# A nanobody interface on a pyridoxamine 5'-phosphate oxidase domain

The surface that this nanobody covers is formed by a helix near the target's N-terminus, an adjacent strand, and a second helix with the loop that follows it. It mixes exposed hydrophobic side chains with charged ones. The target is a pyridoxamine 5'-phosphate oxidase N-terminal domain-containing protein from a Patescibacteria bacterium, and the sequence may represent a single domain of it. All structures and binding outcomes described here are predicted, not measured.

Target sequence: MNLSKQQQDTILRASSKALATYSDIHGLNVVPVSTINMVNHHVVLCNYFMNKTHENIVHDHHVALACWSDGCGIQMKGTAQYHESGDLFEHMREGVARIHPERTLRGIIVITVDHIFDISLPNGV

Starting nanobody (VHH, 115 residues): QVQLVESGGGLVQAGGSLRLSCAASGFTLSDADLAWYRQAPGKEREWVAAIELGDGSTKYADSVKGRFTISRDNAKNTVYLQMNSLKPEDTAVYYCYVFGELEYWGQGTQVTVSA

Structure prediction before any mutation:
Amino acid sequence: MNLSKQQQDTILRASSKALATYSDIHGLNVVPVSTINMVNHHVVLCNYFMNKTHENIVHDHHVALACWSDGCGIQMKGTAQYHESGDLFEHMREGVARIHPERTLRGIIVITVDHIFDISLPNGV
Amino acid sequence: QVQLVESGGGLVQAGGSLRLSCAASGFTLSDADLAWYRQAPGKEREWVAAIELGDGSTKYADSVKGRFTISRDNAKNTVYLQMNSLKPEDTAVYYCYVFGELEYWGQGTQVTVSA
């Protein structure tokens, strides 16, 4: 789906992000995520240290991602593909290396968003 | 069209201070990660500092820790590098690098630190 500018800003600027995955092998798994990008309305996450999350996605592509700051946030649900090569992976690897020279990008998680929900606190709370 | 313009460079005596600015047009800096790089004559460019999208966390090269501070002013669409206790070894052209959906380099600003 196409994301509004406001939805994209909420995702990119969120101080807290958590990715939920599932498979019959590992069950439910939830991890914090740090590096996030938007490429052509796809949410792109960086895998630096993930194991169970990577393995869950290979077996079951359904994911949920929450992004929030200071009582404002969104939840998204969709399908994820994992890549360790290709043009988008190389683009992410080069940019990550220039921002974080100490990190090694193991792979990327590309999320196609199917549903998005406002999880902000009620106005004034 | 996107432009990144560095400014604030110049000649300063050792022990002095400068504040560099990286101002963007055609692009919102709060939508991207940013790093400062520098290149001394005859050397490869060197990573200096970075500020992450999201939580705004900062990192610094060991050679500048405690002396340099990176900060962001979203209202002005500008990122700063405050450079204190400058040394002759800090002499270089300083570049900002922005990484988001696309990547951009600024054209650079010269910093010269005299003994």

Residues are numbered sequentially along each chain, without an antibody numbering scheme. In the starting model, the binder's CDR1 and CDR2 loops meet Leu12 and Arg13 of the target's N-terminal helix, and CDR2 also reaches the target loop from His100 to Arg103. CDR3 lies against the target strand at Asn37 and the second helix, from His91 to Ile99. Each design is made from the best one so far, called the reference, and is compared with it.

## The CDR1 and CDR2 side

With p.Asp55Ser, predicted affinity rises, and the design becomes the reference. This CDR2 position only grazes target Ser15, whether it holds aspartate or serine, so the contacts do not explain the gain. One possibility is that a small neutral group is easier to accommodate at the rim than a carboxylate with no charged partner on the target.

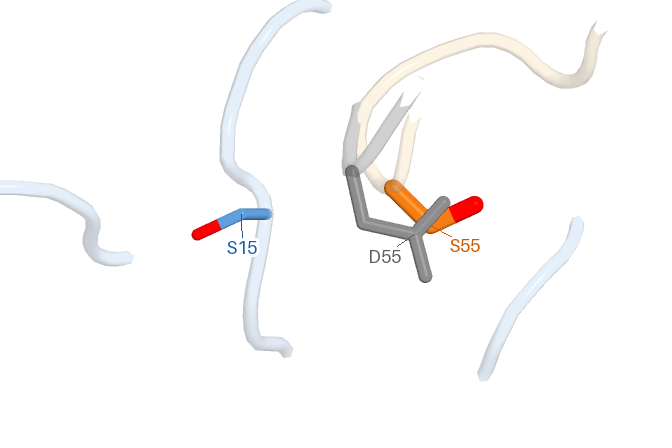
The p.Asp55Ser site beside target Ser15, with the old side chain in gray, the new one in orange and the target in blue. Each close-up shows one of several predicted models, with close polar atoms joined by dashes; the text follows the consensus of the predictions, so the two can differ.

The CDR1 mutation p.Ser30Tyr brings a large predicted loss. Serine both hydrogen-bonds to target Arg13 and rests against it, whereas tyrosine keeps only the packing. Binder Asp31 also loses its salt bridges to target Lys5 and Arg13, and binder Leu53 leaves target Leu12. New contacts, from binder Asp33 to target His100 and binder Ala35 to target Ile99, suggest that the bulky ring shifts the nanobody away from the N-terminal helix.

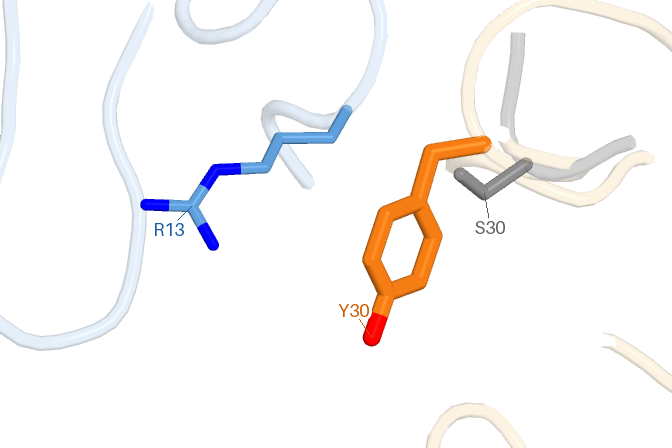
The p.Ser30Tyr site with target Arg13.

Predicted affinity falls steeply with p.Glu52Ile in CDR2. The glutamate forms a hydrogen bond to target His100 and a salt bridge to target Arg103; isoleucine still lies against His100 but can make neither polar interaction. Binder Lys59 picks up a hydrogen bond to that histidine while losing its packing on target Glu102, and binder Ala50 parts from target Ile99. Hydrophobic contact appears to be a poor substitute for charge pairing at this loop.

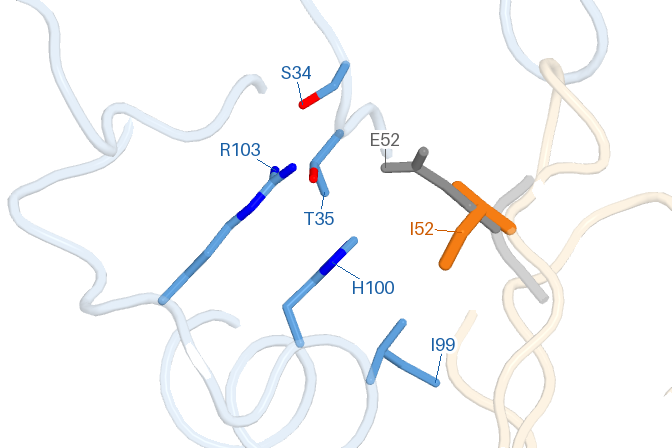
The p.Glu52Ile site among target Ser34, Thr35, Ile99, His100 and Arg103.

Further along CDR2, p.Gly54Pro gives a large predicted loss. The glycine skims target residues Leu12 to Ser15, and the proline variant cannot be placed on the target with confidence. Proline restricts the backbone and removes its amide hydrogen, which may prevent a turn that glycine allows.

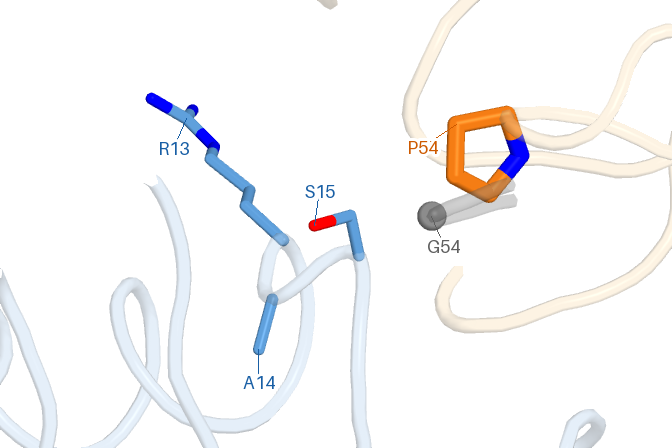
The p.Gly54Pro site next to target Arg13, Ala14 and Ser15.

In CDR1, p.Leu34Phe lowers predicted affinity sharply. Both side chains have only marginal contact with target Ile99, so the interface offers no direct explanation. This position usually points into the nanobody core, where a larger ring could disturb the support of the loops.

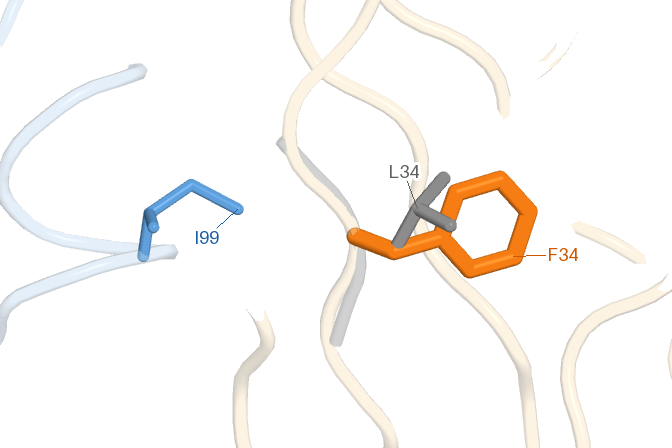
The p.Leu34Phe site with target Ile99.

## The two helices and the strand between them

The CDR3 mutation p.Phe99Asp produces a large predicted loss. In the reference, the phenyl ring covers target His91, Met92, Gly95 and Ile99, where the glycine's lack of a side chain leaves room on the helix surface. No reliable binding arrangement emerges with aspartate, plausibly because it takes away this packing and brings a charge to a largely nonpolar patch.

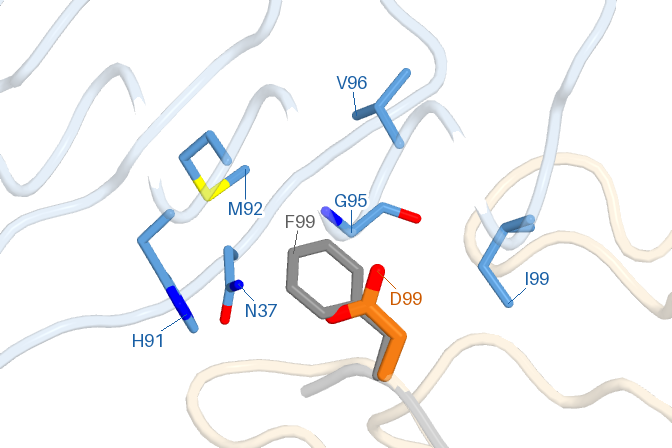
The p.Phe99Asp variant overlaid on the reference pose, with target His91, Met92, Gly95 and Ile99 among the residues drawn.

With p.Gly54Asp in CDR2, predicted affinity falls a long way. The glycine's light contact with the end of the target's N-terminal helix gives way to an uncertain model of the complex. Since proline and aspartate are chemically unlike yet fare similarly, the position probably depends on glycine's small size or backbone freedom.

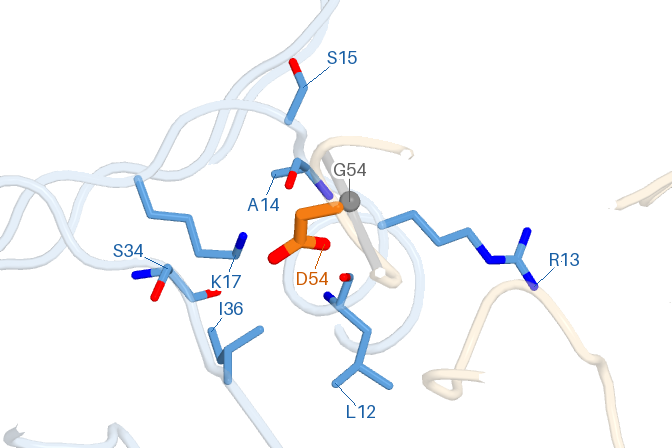
The p.Gly54Asp variant superposed on the reference pose, near target Leu12 to Ser15, Lys17, Ser34 and Ile36.

A large predicted loss follows p.Ser30His in CDR1. Histidine still lies against target Arg13, with its hydrogen bond now going to that residue's backbone. Binder Asp31 gains packing on the same arginine, binder Ala35 meets target Ile99, and binder Glu103 is no longer close to target Glu94. These apparently harmless changes do not account for the loss, although the tyrosine and histidine results together suggest that a ring fits poorly here.

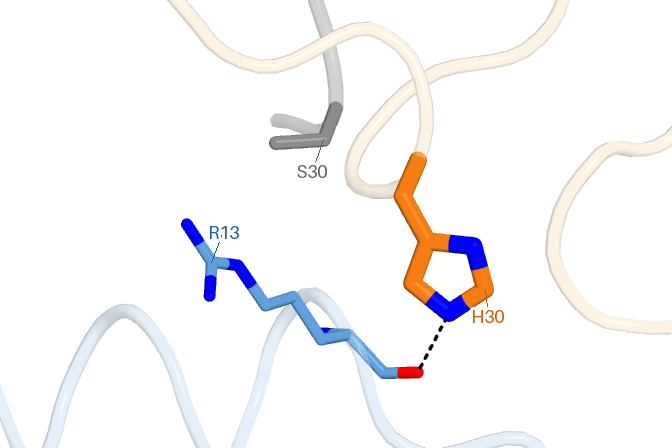
The p.Ser30His site beside target Arg13.

Also in CDR1, p.Asp33Tyr makes predicted affinity fall markedly. The short aspartate sits against target Ile99, whereas the tyrosine variant has no dependable placement. Binder Ala50, Tyr97 and Phe99 already surround that isoleucine, so there may be no space for another aromatic ring.

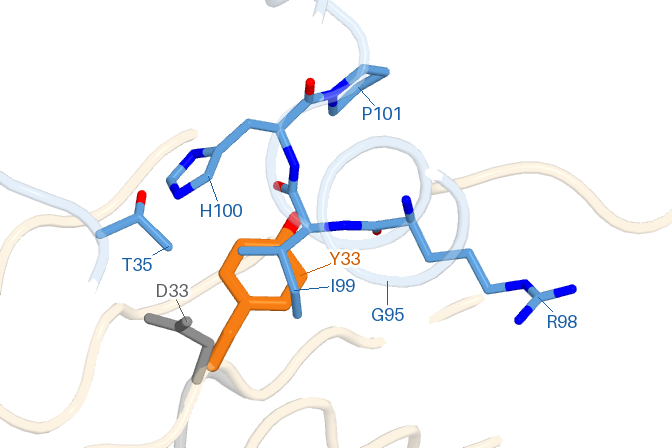
The p.Asp33Tyr variant laid over the reference pose, with target Thr35, Gly95 and Arg98 to Pro101.

At the base of CDR3, p.Tyr97Ala leads to a large predicted loss. Tyrosine lies against target Arg98 and Ile99, offering a broad face that suits both the long arginine and the branched isoleucine. With alanine the binding mode is unresolved, presumably because a methyl group cannot span the same gap.

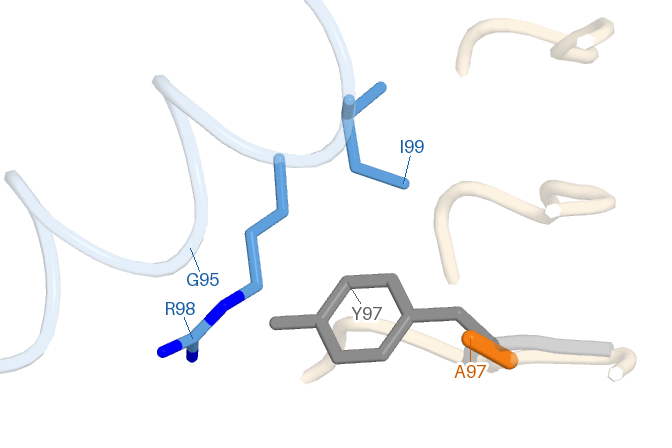
The p.Tyr97Ala variant overlaid on the reference pose, beside target Gly95, Arg98 and Ile99.

For p.Leu34Met in CDR1, predicted affinity falls, though less than it does with phenylalanine. Methionine, like leucine, hardly reaches target Ile99, and the contacts again leave the result unexplained. A flexible chain may adapt better than a rigid ring to a space shaped for leucine.

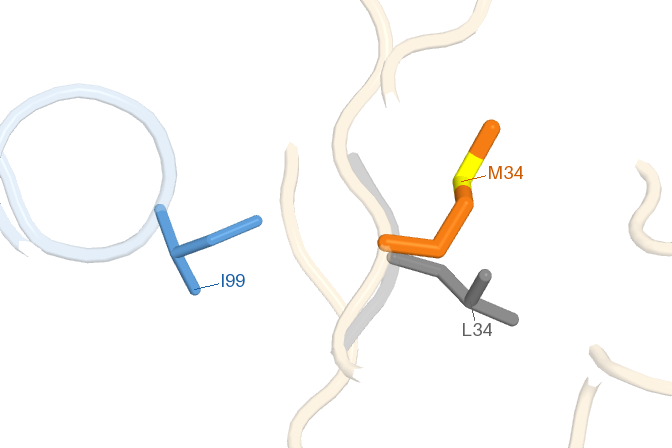
The p.Leu34Met site with target Ile99.

The design carrying p.Phe99Leu in CDR3 shows a large predicted loss. Leucine preserves the hydrophobic character of the ring that covers the target's second helix, yet it yields no convincing complex. Taken with the aspartate result, this implies that the patch around target Gly95 calls for the size or flat shape of phenylalanine as well as its nonpolar surface.

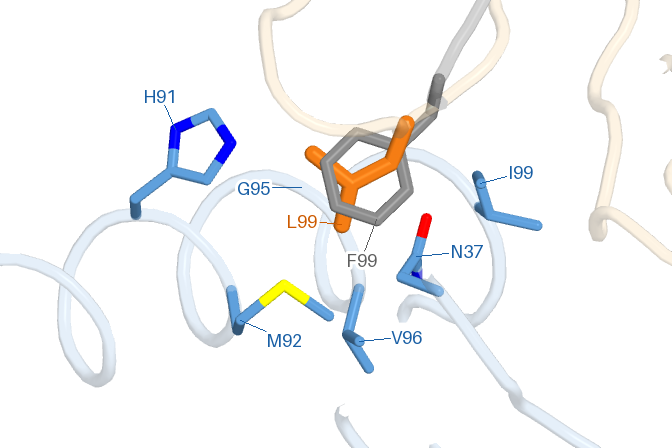
The p.Phe99Leu site among target Asn37, His91, Met92, Gly95, Val96 and Ile99.

At the neighbouring CDR3 position, p.Gly100Tyr causes a steep fall in predicted affinity. The glycine backbone hydrogen-bonds to target Asn37, and with tyrosine the nanobody's position becomes uncertain. A backbone bond requires the loop to approach the strand closely, which a large side chain is likely to obstruct.

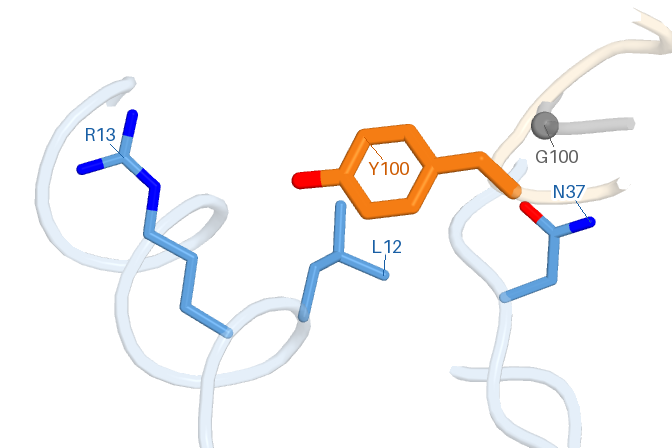
The p.Gly100Tyr site with target Leu12, Arg13 and Asn37.

Reversing a CDR3 charge with p.Glu103Arg gives a large predicted loss. The binder's glutamate has mixed surroundings, forming a salt bridge with target Arg98 while lying near the like charge of target Glu94. Arginine could in principle pair with that acid, but no trustworthy pose results. Its length, or repulsion from target Arg98, may outweigh any such attraction.

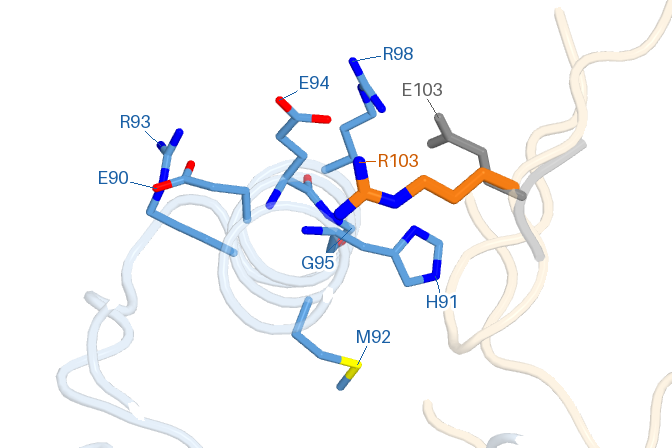
The p.Glu103Arg variant superposed on the reference pose, alongside target Glu90 to Gly95 and Arg98.

Predicted affinity falls sharply with p.Leu53Gly in CDR2. The leucine makes a hydrophobic contact with target Leu12, while glycine holds no consistent contact with the target. Binder Asp31 also loses its salt bridge to target Lys5, and the backbone of binder Glu101 loses its hydrogen bonds to target Asn37 and His91. The leucine pairing therefore seems to help seat the other loops too.

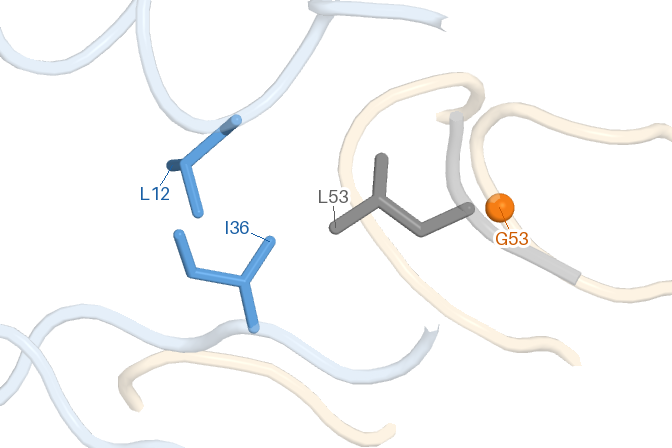
The p.Leu53Gly site near target Leu12 and Ile36.

The CDR3 mutation p.Tyr97Gly results in a large predicted loss. It removes the whole side chain that rests on target Arg98 and Ile99, and the complex is poorly defined. Glycine may loosen the backbone, but the similar outcome with alanine points to the missing ring as the shared cause.

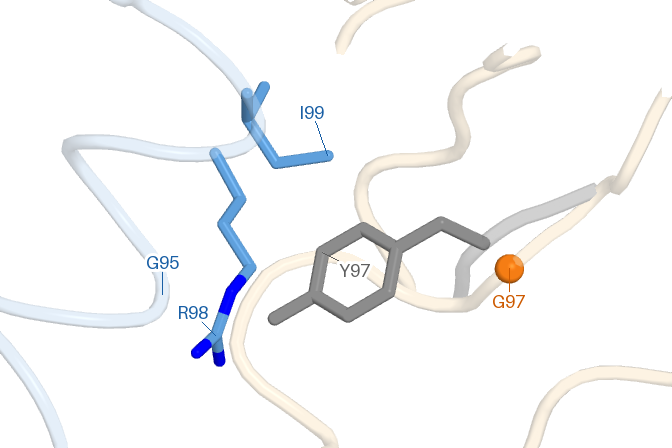
The p.Tyr97Gly variant laid over the reference pose, with target Gly95, Arg98 and Ile99.

With p.Gly100Asn, also in CDR3, there is a predicted loss, milder than with tyrosine. The backbone hydrogen bond to target Asn37 survives, so no missing contact explains it. The order of glycine, asparagine and tyrosine is consistent with a tight site where the cost grows with side-chain size.

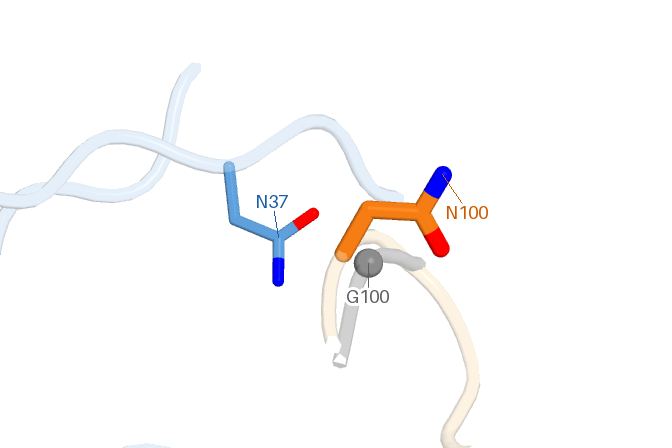
The p.Gly100Asn site beside target Asn37.

## Charged residues along the helices

The CDR1 mutation p.Asp31His brings a predicted gain and joins p.Asp55Ser in the reference. Aspartate forms salt bridges with target Lys5 and Arg13 but also sits near the negative charge of target Asp9. Histidine gives up those bridges, hydrogen-bonds to that aspartate and packs against it, and stays in contact with target Leu12. Turning a repulsion into a favorable contact seems to be worth more here than the salt bridges, which often contribute little when exposed to water.

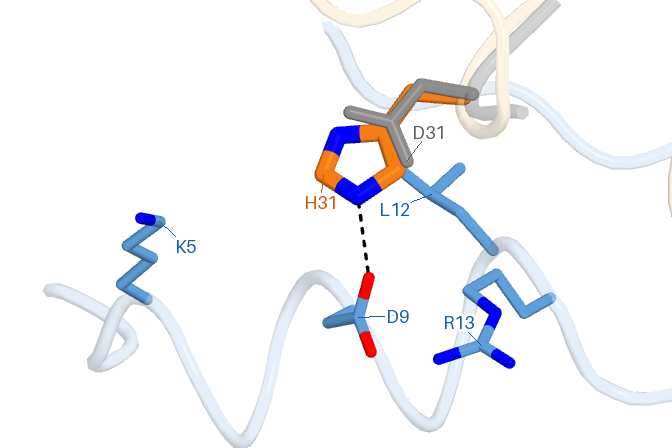
The p.Asp31His site among target Lys5, Asp9, Leu12 and Arg13.

In CDR3, p.Glu103Gln raises predicted affinity over this new reference and is retained. The salt bridge to target Arg98 becomes a hydrogen bond, and the charge conflict with target Glu94 disappears. Glutamine also lies against target His91 and hydrogen-bonds to its side chain and backbone, while binder Phe99 exchanges its contact with that histidine for one with target Val96. Considered alongside glutamate and arginine, a neutral amide appears to suit a site where either charge would meet a repelling neighbour.

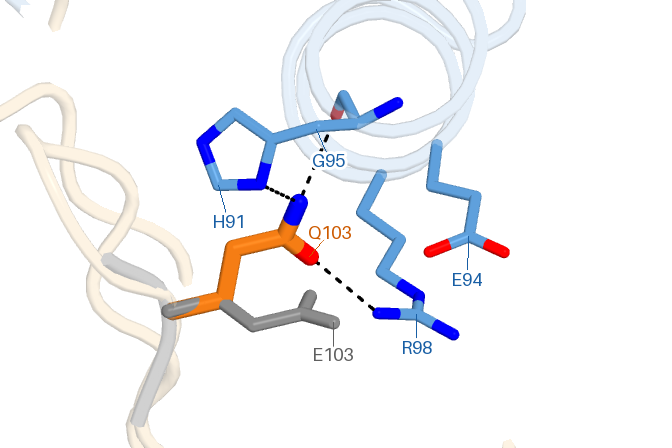
The p.Glu103Gln site with target His91, Glu94, Gly95 and Arg98.

## The interface as a whole

The best design is p.Asp31His/p.Asp55Ser/p.Glu103Gln. It shows a large predicted gain over the starting nanobody, and its interface is modelled with confidence.

Final sequence: QVQLVESGGGLVQAGGSLRLSCAASGFTLSHADLAWYRQAPGKEREWVAAIELGSGSTKYADSVKGRFTISRDNAKNTVYLQMNSLKPEDTAVYYCYVFGELQYWGQGTQVTVSA

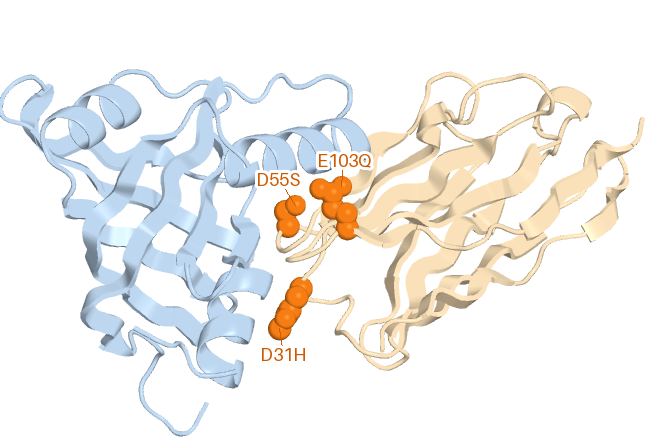
The whole final complex, with the target in pale blue, the binder in pale orange and the side chains of p.Asp31His/p.Asp55Ser/p.Glu103Gln as orange spheres.

The predictions favor a binder that covers the target's second helix with aromatic side chains: Phe99 over target Met92, Gly95, Val96 and Ile99, and Tyr97 against target Arg98 and Ile99. The binder's framework residues Tyr37, Trp47 and Trp105 extend this cover in the final model, although no mutation tests them. On either side, the models favor a hydrophobic binder Leu53 against target Leu12 and an acidic binder Glu52 opposite target Arg103.

Where the target presents acidic and basic residues together, the predictions prefer hydrogen-bonding side chains with little or no charge, namely histidine at binder position 31 and glutamine at 103. They also favor serine at binder positions 30 and 55, glycine at 54 and 100, and leucine at 34. The binder changes to avoid, on this computed evidence, are shrinking the side chains at 53, 97 or 99, making 52 hydrophobic, adding rings at 30, 33 or 34, replacing either of those glycines, and placing a positive charge at 103 beside target Arg98.